Interviewer: How does a nanobody grip a surface where small hydrophobic side chains lie among charges of both signs? This site, on a YCII-related domain-containing protein from Actinomycetes, spans a helical stretch and a neighbouring strand.

The target is: MPFFAVHYTYSEATVPGRDTHRPRHRAWLADQLTAGALVTSGPYTDGSGALLLFRAESAEELRALLADDPFAREQLIDAVRIDEWLPVLGAFTD

The starting nanobody is: AVQLQASGGGFVQPGGSLRLSCAASGFTKPIYRMGWFRQAPGKEREFVSAILISDDSTYYADSVKGRFTISRDNSKNTVYLQMNSLRAEDTATYYCAAMTIPVEVRSDSFDYWGQGTQVTVSS

Co-folded model of the target and the binder:
């Protein structure tokens, strides 16, 4: 099953909405982690976005899943980039 | 069930105008972007125009800039493509498409597609 690097881009305009909805966003992330779809996630330290590492059968399947993120449902994400990713060295190389 | 219903195609002479519409229904998630693609016989499907639902930002292929205008109706999840100064090379099946996350505009990033409506420009 492929890995995907998902990059969220945020703007300052969505800070209040993201603060309000962060508990629901984190609960959704925890559900994806328990289900085995999410590998790890975290915001960039400058506040410009977030990195989410997923496993999914395809980019299409992953886009459908990401559309359920409370941040996506509340229109709090300015852009999403999805790159298929291949672990070569370190974790997940088995 | 999710549906994108495109309409408004037809026959028109060069220099004429048509207005396409696309109504979205059955979506349980917000639509981020709607757009139009076209495909002529024997050619690959190509991007025409897209609109970002949140702020009405618009994008156009170079071949249609200044002639085509995309717009939308807030109350009905409907987008329109006003096509002016039509040319023979605009002849194609026009497809409405939608996305539910704000990925980059490419043909492979739209997951929802309508049936299409035929536009034919001939003298």
């Amino acid at each position: 099953m492929p890995f995907f690097a998902v990059h969220y881009t945020y703007s300052e305009a969505t800070v209040p909405g993201r603060d309000t909805h962060r508990p629901r966003h984190r609960a959704w992330l925890a559900d994806q982690l328990t289900a085995g779809a999410l590998v790890t996630s975290g915001p960039y330290t400058d506040g410009s976005g977030a990195l989410l590492l997923f496993r999914a059968e395809s980019a299409e399947e992953l886009r459908a899943l990401l559309a359920d993120d409370p941040f996506a449902r509340e229109q709090l994400i300015d852009a999403v980039r999805i790159d298929e990713w291949l672990p070569v060295l370190g974790a997940f190389t088995d | 069930a999710v549906q994108l219903q495109a309409s408004g195609g037809g026959f028109v002479q060069p220099g004429g105008s048509l207005r396409l519409s696309c109504a979205a229904s059955g979506f349980t998630k917000p639509i981020y972007r709607m757009g139009w693609f076209r495909q002529a016989p024997g050619k690959e499907r190509e991007f025409v125009s897209a609109i970002l639902i949140s702020d009405d930002s618009t994008y156009y292929a170079d071949s249609v800039k200044g002639r085509f205008t995309i717009s939308r109706d807030n109350s009905k999840n409907t987008v329109y493509l006003q096509m002016n100064s039509l040319r023979a090379e605009d002849t194609a099946t026009y497809y409405c498409a939608a996305m539910t996350i704000p990925v980059e505009v490419r043909s492979d990033s739209f997951d929802y597609w309508g049936q299409g409506t035929q536009v034919t420009v001939s003298s």

Designer: It has to cover the hydrophobic parts while accommodating the charges. All structures and binding effects here are a model's predictions, plausible but unmeasured. Numbering is sequential along each chain, not an antibody scheme.

Interviewer: The first step changes the binder's proline 30 to tryptophan, proline 102 to leucine and aspartate 111 to glutamate. Pro30 touches target Arg73 and Gln75. Pro102 lies along target Asp78 to Val80, with a backbone hydrogen bond to Val80, and Asp111 forms a salt bridge with target Arg63. Does affinity stay intact?

Designer: No, predicted affinity drops sharply. No reliable pose emerges, and this step cannot separate the three changes. The start remains the parent, meaning the best design so far.

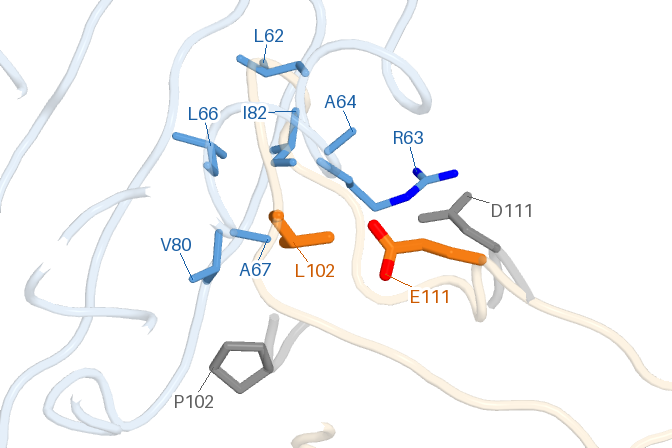
Proline 102 to leucine and aspartate 111 to glutamate are laid onto the parent's pose, with old side chains gray, new ones orange and target residues, including Arg63 and Val80, blue. Each close-up shows one of several predicted models, with close polar atoms joined by dashes; the description keeps to bonds found in a majority of the models.

Interviewer: Suppose only aspartate 111 to glutamate is made, at that salt bridge in CDR3. Is that an upgrade?

Designer: No, a large predicted downgrade, again without a trustworthy pose. The charge is unchanged, so the extra methylene probably misplaces the carboxylate.

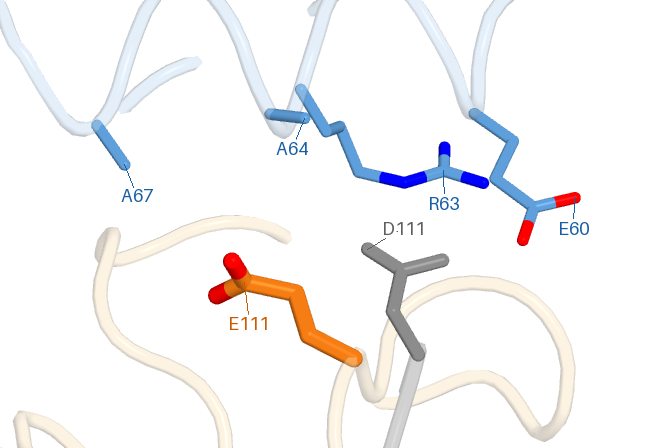
Aspartate 111 to glutamate appears with target Glu60, Arg63, Ala64 and Ala67.

Interviewer: Binder Asp108 has a backbone hydrogen bond to target Arg63. Does aspartate 108 to proline improve recognition?

Designer: No, modelled recognition is far worse, and the pose is uncertain. Proline's ring may force CDR3 out of its binding shape.

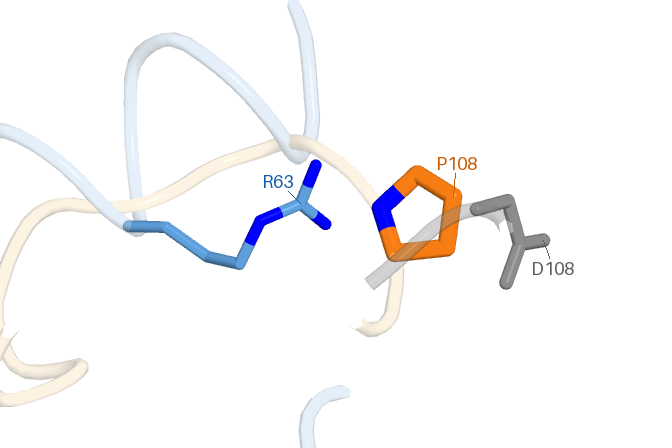
Aspartate 108 to proline is laid onto the parent's pose beside target Arg63.

Interviewer: With aspartate 111 to asparagine, at the bridge to target Arg63, does the variant bind more tightly than the parent?

Designer: No, it is expected to bind much less tightly, with no settled pose. Asparagine is similar in size but neutral, which suggests that the charge matters too.

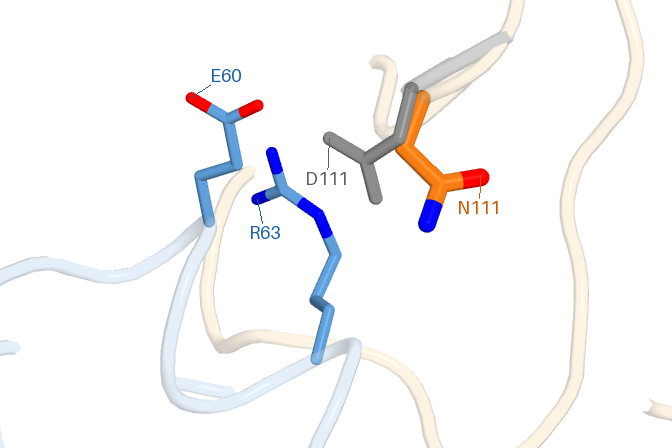
Aspartate 111 to asparagine is overlaid on the parent near target Glu60 and Arg63.

Interviewer: Next come lysine 29 to arginine, valine 103 to alanine and aspartate 111 to tryptophan. Lys29 pairs with target Asp68, touches Ala67 and bonds to Ala64's backbone. Val103 touches target Val80 and Arg63, Asp111's partner. Stronger candidate or weaker?

Designer: Much weaker, by prediction, with no dependable pose. Losing the bridge to Arg63 could suffice, so the other two changes cannot be judged.

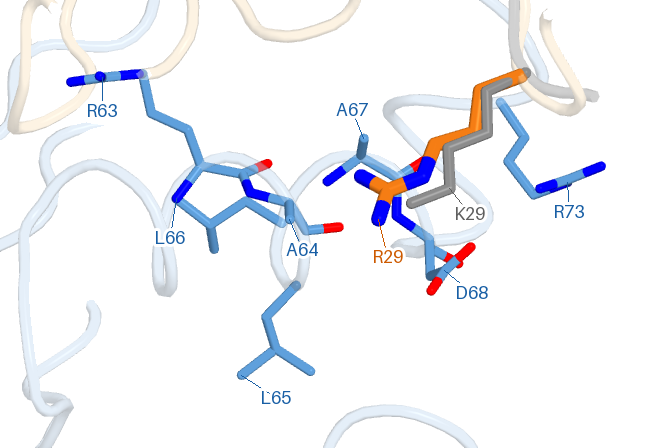
Lysine 29 to arginine is overlaid on the parent near target Ala64, Ala67 and Asp68.

Interviewer: Does aspartate 111 to tyrosine, replacing target Arg63's partner with a ring, leave affinity intact?

Designer: No, computed affinity falls steeply, and the binder cannot be placed reliably. Aromatic rings can stack against arginine, but that apparently cannot replace this ion pair.

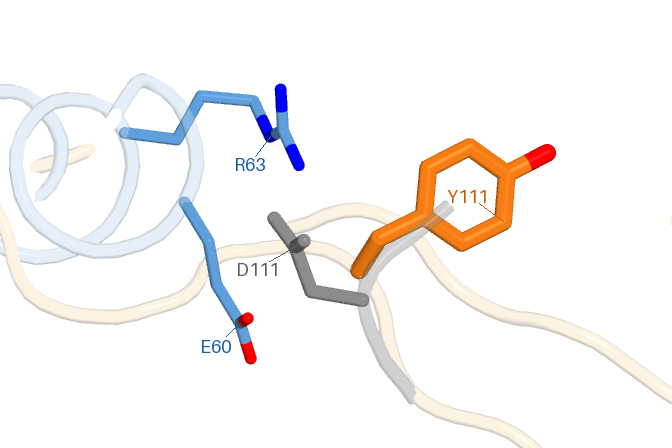
Aspartate 111 to tyrosine is overlaid on the parent beside target Glu60 and Arg63.

Interviewer: Binder Ser54, in CDR2, has no steady target contact. Would serine 54 to asparagine be an upgrade?

Designer: Yes, a predicted upgrade, and it becomes the parent. Asn54 grazes target Gln75, while binder Lys29 gains contact with target Arg73. The longer side chain may help, though so light a touch explains little.

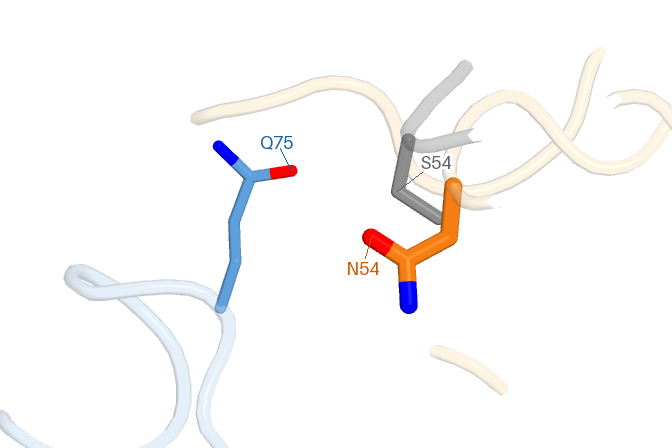
Serine 54 to asparagine is shown with target Gln75.

Interviewer: Binder Ser109 only brushes target Arg63. Does serine 109 to asparagine improve recognition?

Designer: Yes, modelled recognition improves, and the change carries forward. Asn109 hydrogen-bonds to Arg63, probably because its amide reaches farther than serine's hydroxyl.

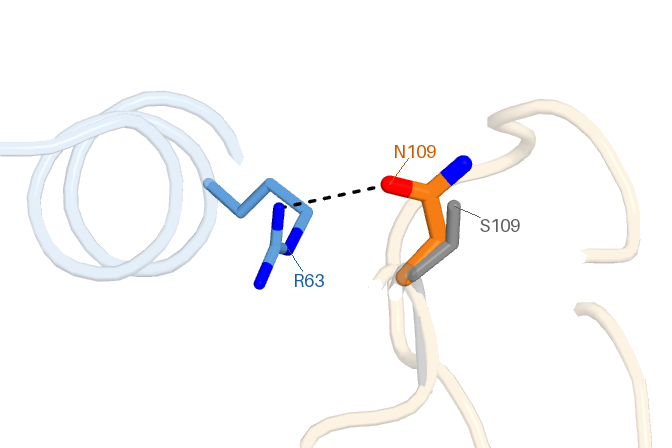
Serine 109 to asparagine is shown with target Arg63.

Interviewer: Does leucine 52 to arginine, at a CDR2 position without steady target contact, give tighter binding?

Designer: No, predicted binding is about as tight, so the parent stays. Arg52 finds no lasting partner either. Elsewhere, binder Asn54 gains a hydrogen bond to target Gln75 as binder Pro30 loses contact with it, and such shifts may cancel.

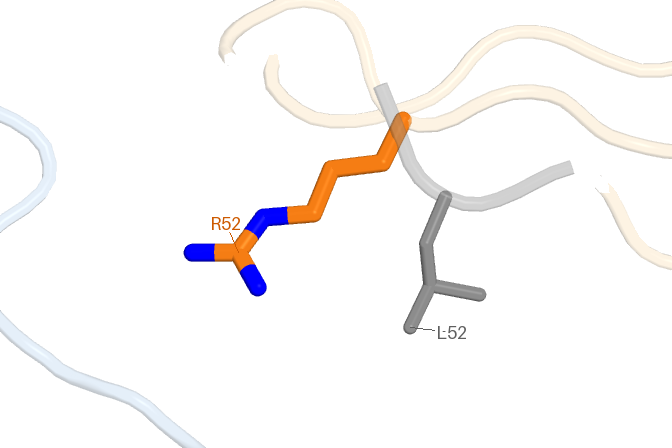
Leucine 52 to arginine has no target residue close enough to draw.

Interviewer: Binder Ser107 also lacks a steady contact. Does serine 107 to alanine make a stronger or weaker candidate?

Designer: Neither; it seems equivalent in the model and is not kept. Alanine stays clear of the target too, so the hydroxyl appears dispensable.

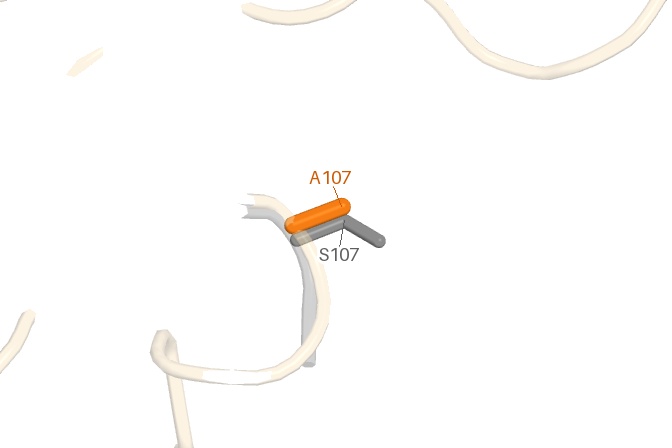
Serine 107 to alanine appears with no target residue in range.

Interviewer: Now take threonine 100 to leucine, asparagine 109 to serine and aspartate 111 to alanine. Thr100 grazes target Ala67, and the other two hold target Arg63. Does affinity survive?

Designer: No, predicted affinity drops greatly. Leu100 rests against Ala67, but both bonds to Arg63 disappear, and binder Tyr32 loses target Ala72 and Gln75. The loosened hold on Arg63 is the likeliest cause.

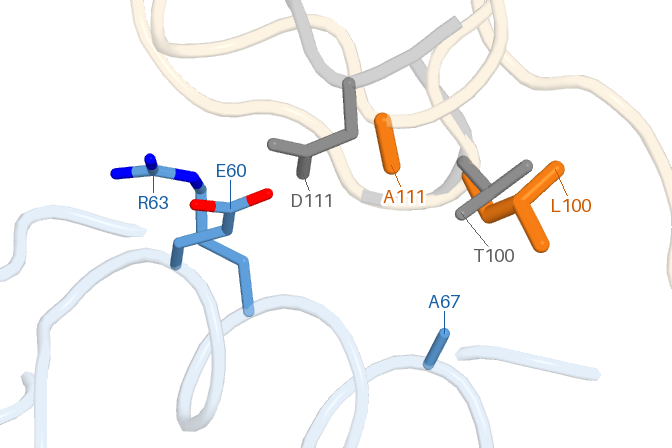
Aspartate 111 to alanine and threonine 100 to leucine appear with target Glu60, Arg63 and Ala67.

Interviewer: Suppose threonine 100 to serine, aspartate 108 to threonine and aspartate 111 to glycine come together. The threonine brushes target Ala67, and both aspartates engage target Arg63. An upgrade?

Designer: No, a computed downgrade. Ser100 still brushes Ala67 and Thr108 keeps the backbone bond, but Gly111 makes no steady contact. That points to the missing salt bridge without isolating it.

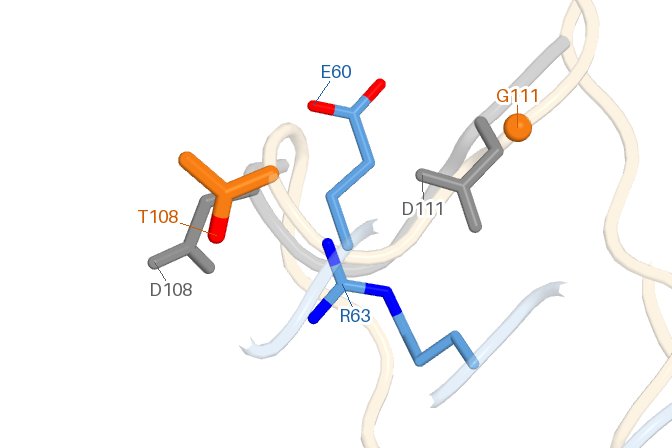
Aspartate 108 to threonine and aspartate 111 to glycine appear with target Glu60 and Arg63.

Interviewer: Besides pairing with target Arg63, binder Asp111 sits near a like charge, target Glu60. Does aspartate 111 to arginine improve recognition?

Designer: No, predicted recognition worsens greatly. Arg111 merely grazes target Ala64. Any relief near Glu60 seems outweighed by replacing Arg63's partner with another positive charge.

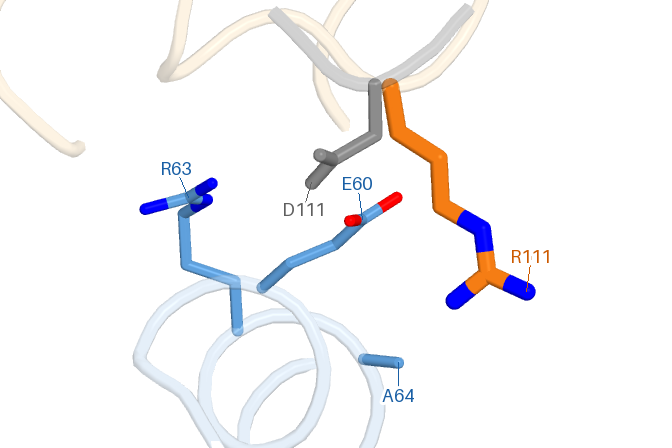
Aspartate 111 to arginine is shown with target Glu60, Arg63 and Ala64.

Interviewer: Consider leucine 52 to arginine, aspartate 56 to glycine and threonine 100 to leucine. The first two lack steady contacts, and Thr100 skims target Ala67. Does this variant bind more tightly?

Designer: Yes, more tightly by prediction, and it becomes the parent. Arg52 now hydrogen-bonds to target Gln75, Leu100 settles against Ala67, and Gly56 has no steady contact. Binder Lys29 gains a bond to target Ala64's backbone, while binder Tyr32 loses one to target Ala72's. The added polar and hydrophobic contacts plausibly help, but no single change can take the credit.

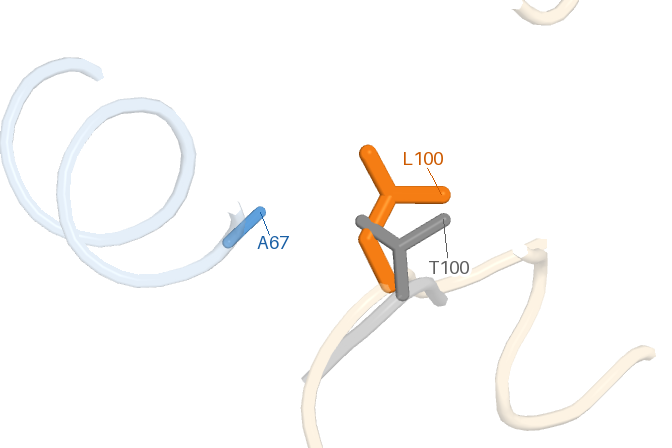
Threonine 100 to leucine is shown with target Ala67.

Interviewer: Binder Ile101 lies against Arg63, Leu66 and Ala67 on the target's helix. Is isoleucine 101 to tyrosine a stronger or weaker candidate?

Designer: Far weaker, the model suggests, and it finds no convincing pose. The large ring with its polar tip probably does not fit there.

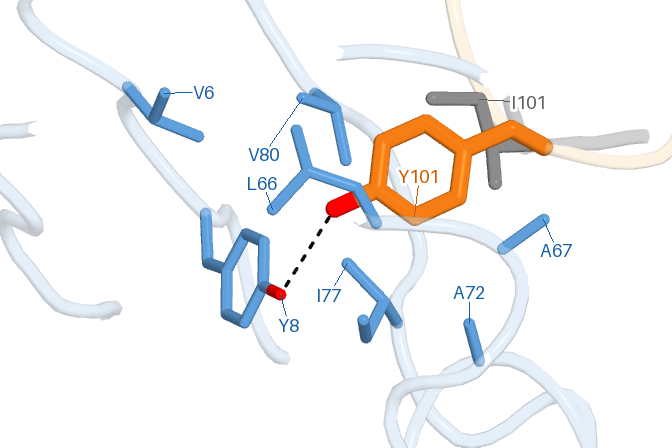
Isoleucine 101 to tyrosine appears among target residues including Leu66, Ala67, Ile77 and Val80.

Interviewer: What about isoleucine 101 to leucine, valine 103 to tyrosine and aspartate 111 to methionine? All three touch target Arg63, with Ile101 also on Leu66 and Ala67, and Val103 on Val80. Is affinity intact?

Designer: No, predicted affinity drops. Leu101 trades Arg63 for target Ala72 and Val80, Tyr103 adds target Ile82, and Met111 lies against target Arg63 and Ala64. The broader packing apparently fails to repay the lost salt bridge, though the effects are entangled.

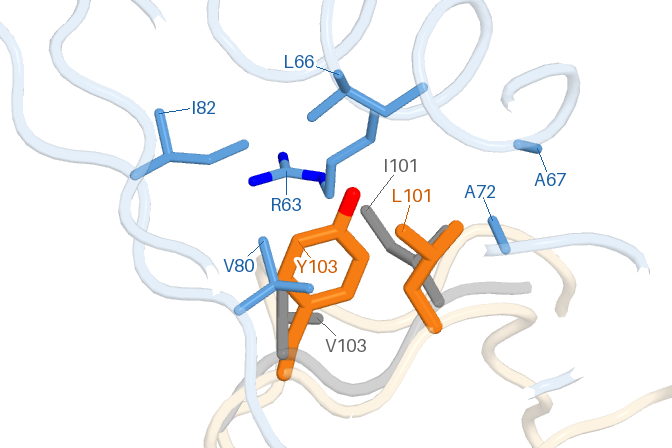
Isoleucine 101 to leucine and valine 103 to tyrosine appear with target Arg63, Leu66, Val80 and Ile82.

Interviewer: Binder Ile31, in CDR1, just reaches target Gln75. Would isoleucine 31 to glutamine be an upgrade?

Designer: No, a modelled downgrade. Gln31 gains a backbone hydrogen bond to Gln75, so the contacts do not explain the loss.

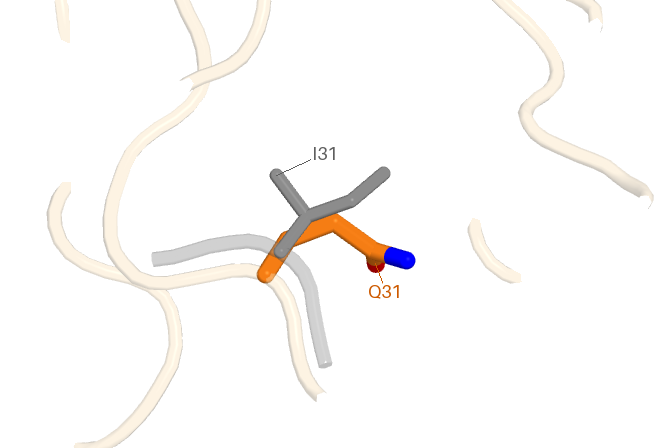
Isoleucine 31 to glutamine is shown with no target residue near enough to draw.

Interviewer: Take glutamate 104 to aspartate, asparagine 109 to serine and aspartate 111 to glutamine. Glu104 brushes target Val80, and the others bond to target Arg63. Does recognition improve?

Designer: No, computed recognition is much worse. Asp104 loses that light touch, while Ser109 and Gln111 contact Arg63 without bonding to it. Proximity alone seems insufficient there.

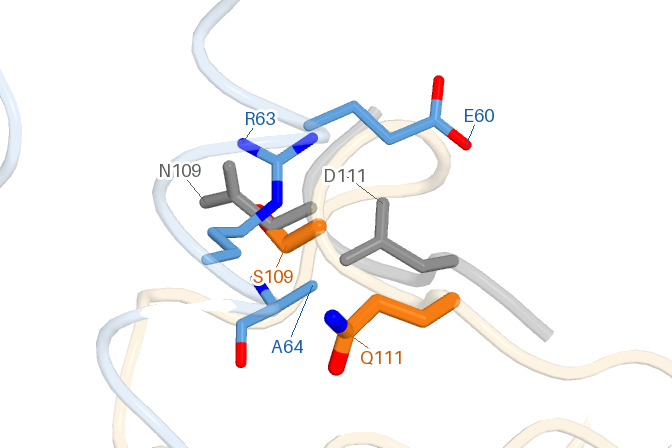
Aspartate 111 to glutamine and asparagine 109 to serine appear with target Glu60, Arg63 and Ala64.

Interviewer: And proline 30 to tyrosine, valine 103 to asparagine and asparagine 109 to tyrosine? Pro30 now only skims target Arg73 and Gln75, Val103 covers target Arg63 and Val80, and Asn109 bonds to Arg63. Is binding tighter?

Designer: No, it is predicted to be far looser, with no reliable pose. A polar amide at a hydrophobic contact could be responsible, as could either bulky ring.

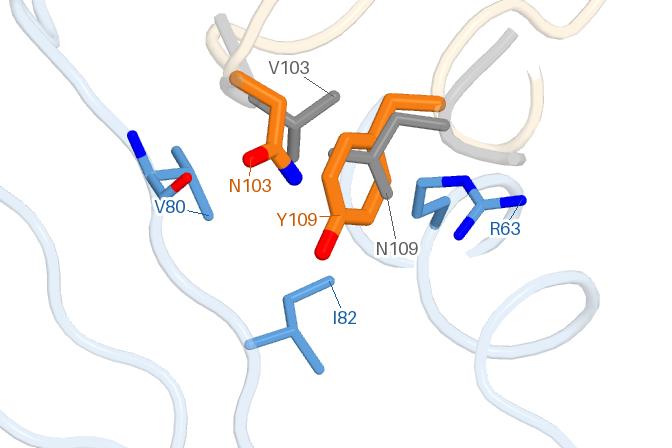
Valine 103 to asparagine and asparagine 109 to tyrosine appear with target Arg63, Val80 and Ile82.

Interviewer: Which variant ranks best overall?

Designer: The one carrying Arg52, Asn54, Gly56, Leu100 and Asn109. Its predicted binding ranks far above the start's, and its interface is modelled with confidence.

Its sequence is: AVQLQASGGGFVQPGGSLRLSCAASGFTKPIYRMGWFRQAPGKEREFVSAIRINDGSTYYADSVKGRFTISRDNSKNTVYLQMNSLRAEDTATYYCAAMLIPVEVRSDNFDYWGQGTQVTVSS

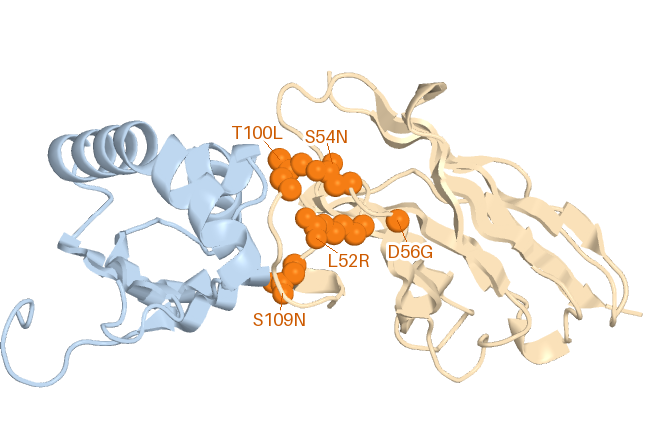
The whole final complex shows the target in pale blue and the binder in pale orange, with side chains that differ from the start as orange spheres.

Interviewer: So what does this target want from a binder?

Designer: The predictions favor surrounding target Arg63 with a short acid at binder position 111, a hydrogen-bonding amide at 109 and a backbone bond from 108. Every variant replacing Asp111 fares worse, even with glutamate.

Alongside, they favor aliphatic side chains in CDR3: Leu100 and Ile101 on the target's helix, and Pro102 and Val103 against its strand, with the backbone bond to target Val80 preserved. At the margins, binder Lys29 supplies a positive charge for target Asp68, while Arg52 and Asn54 offer hydrogen bonds to target Gln75, which binder Tyr32 also touches.

They disfavor proline at 108, tyrosine at 101 and, above all, giving up the salt bridge to Arg63, even in exchange for more packing.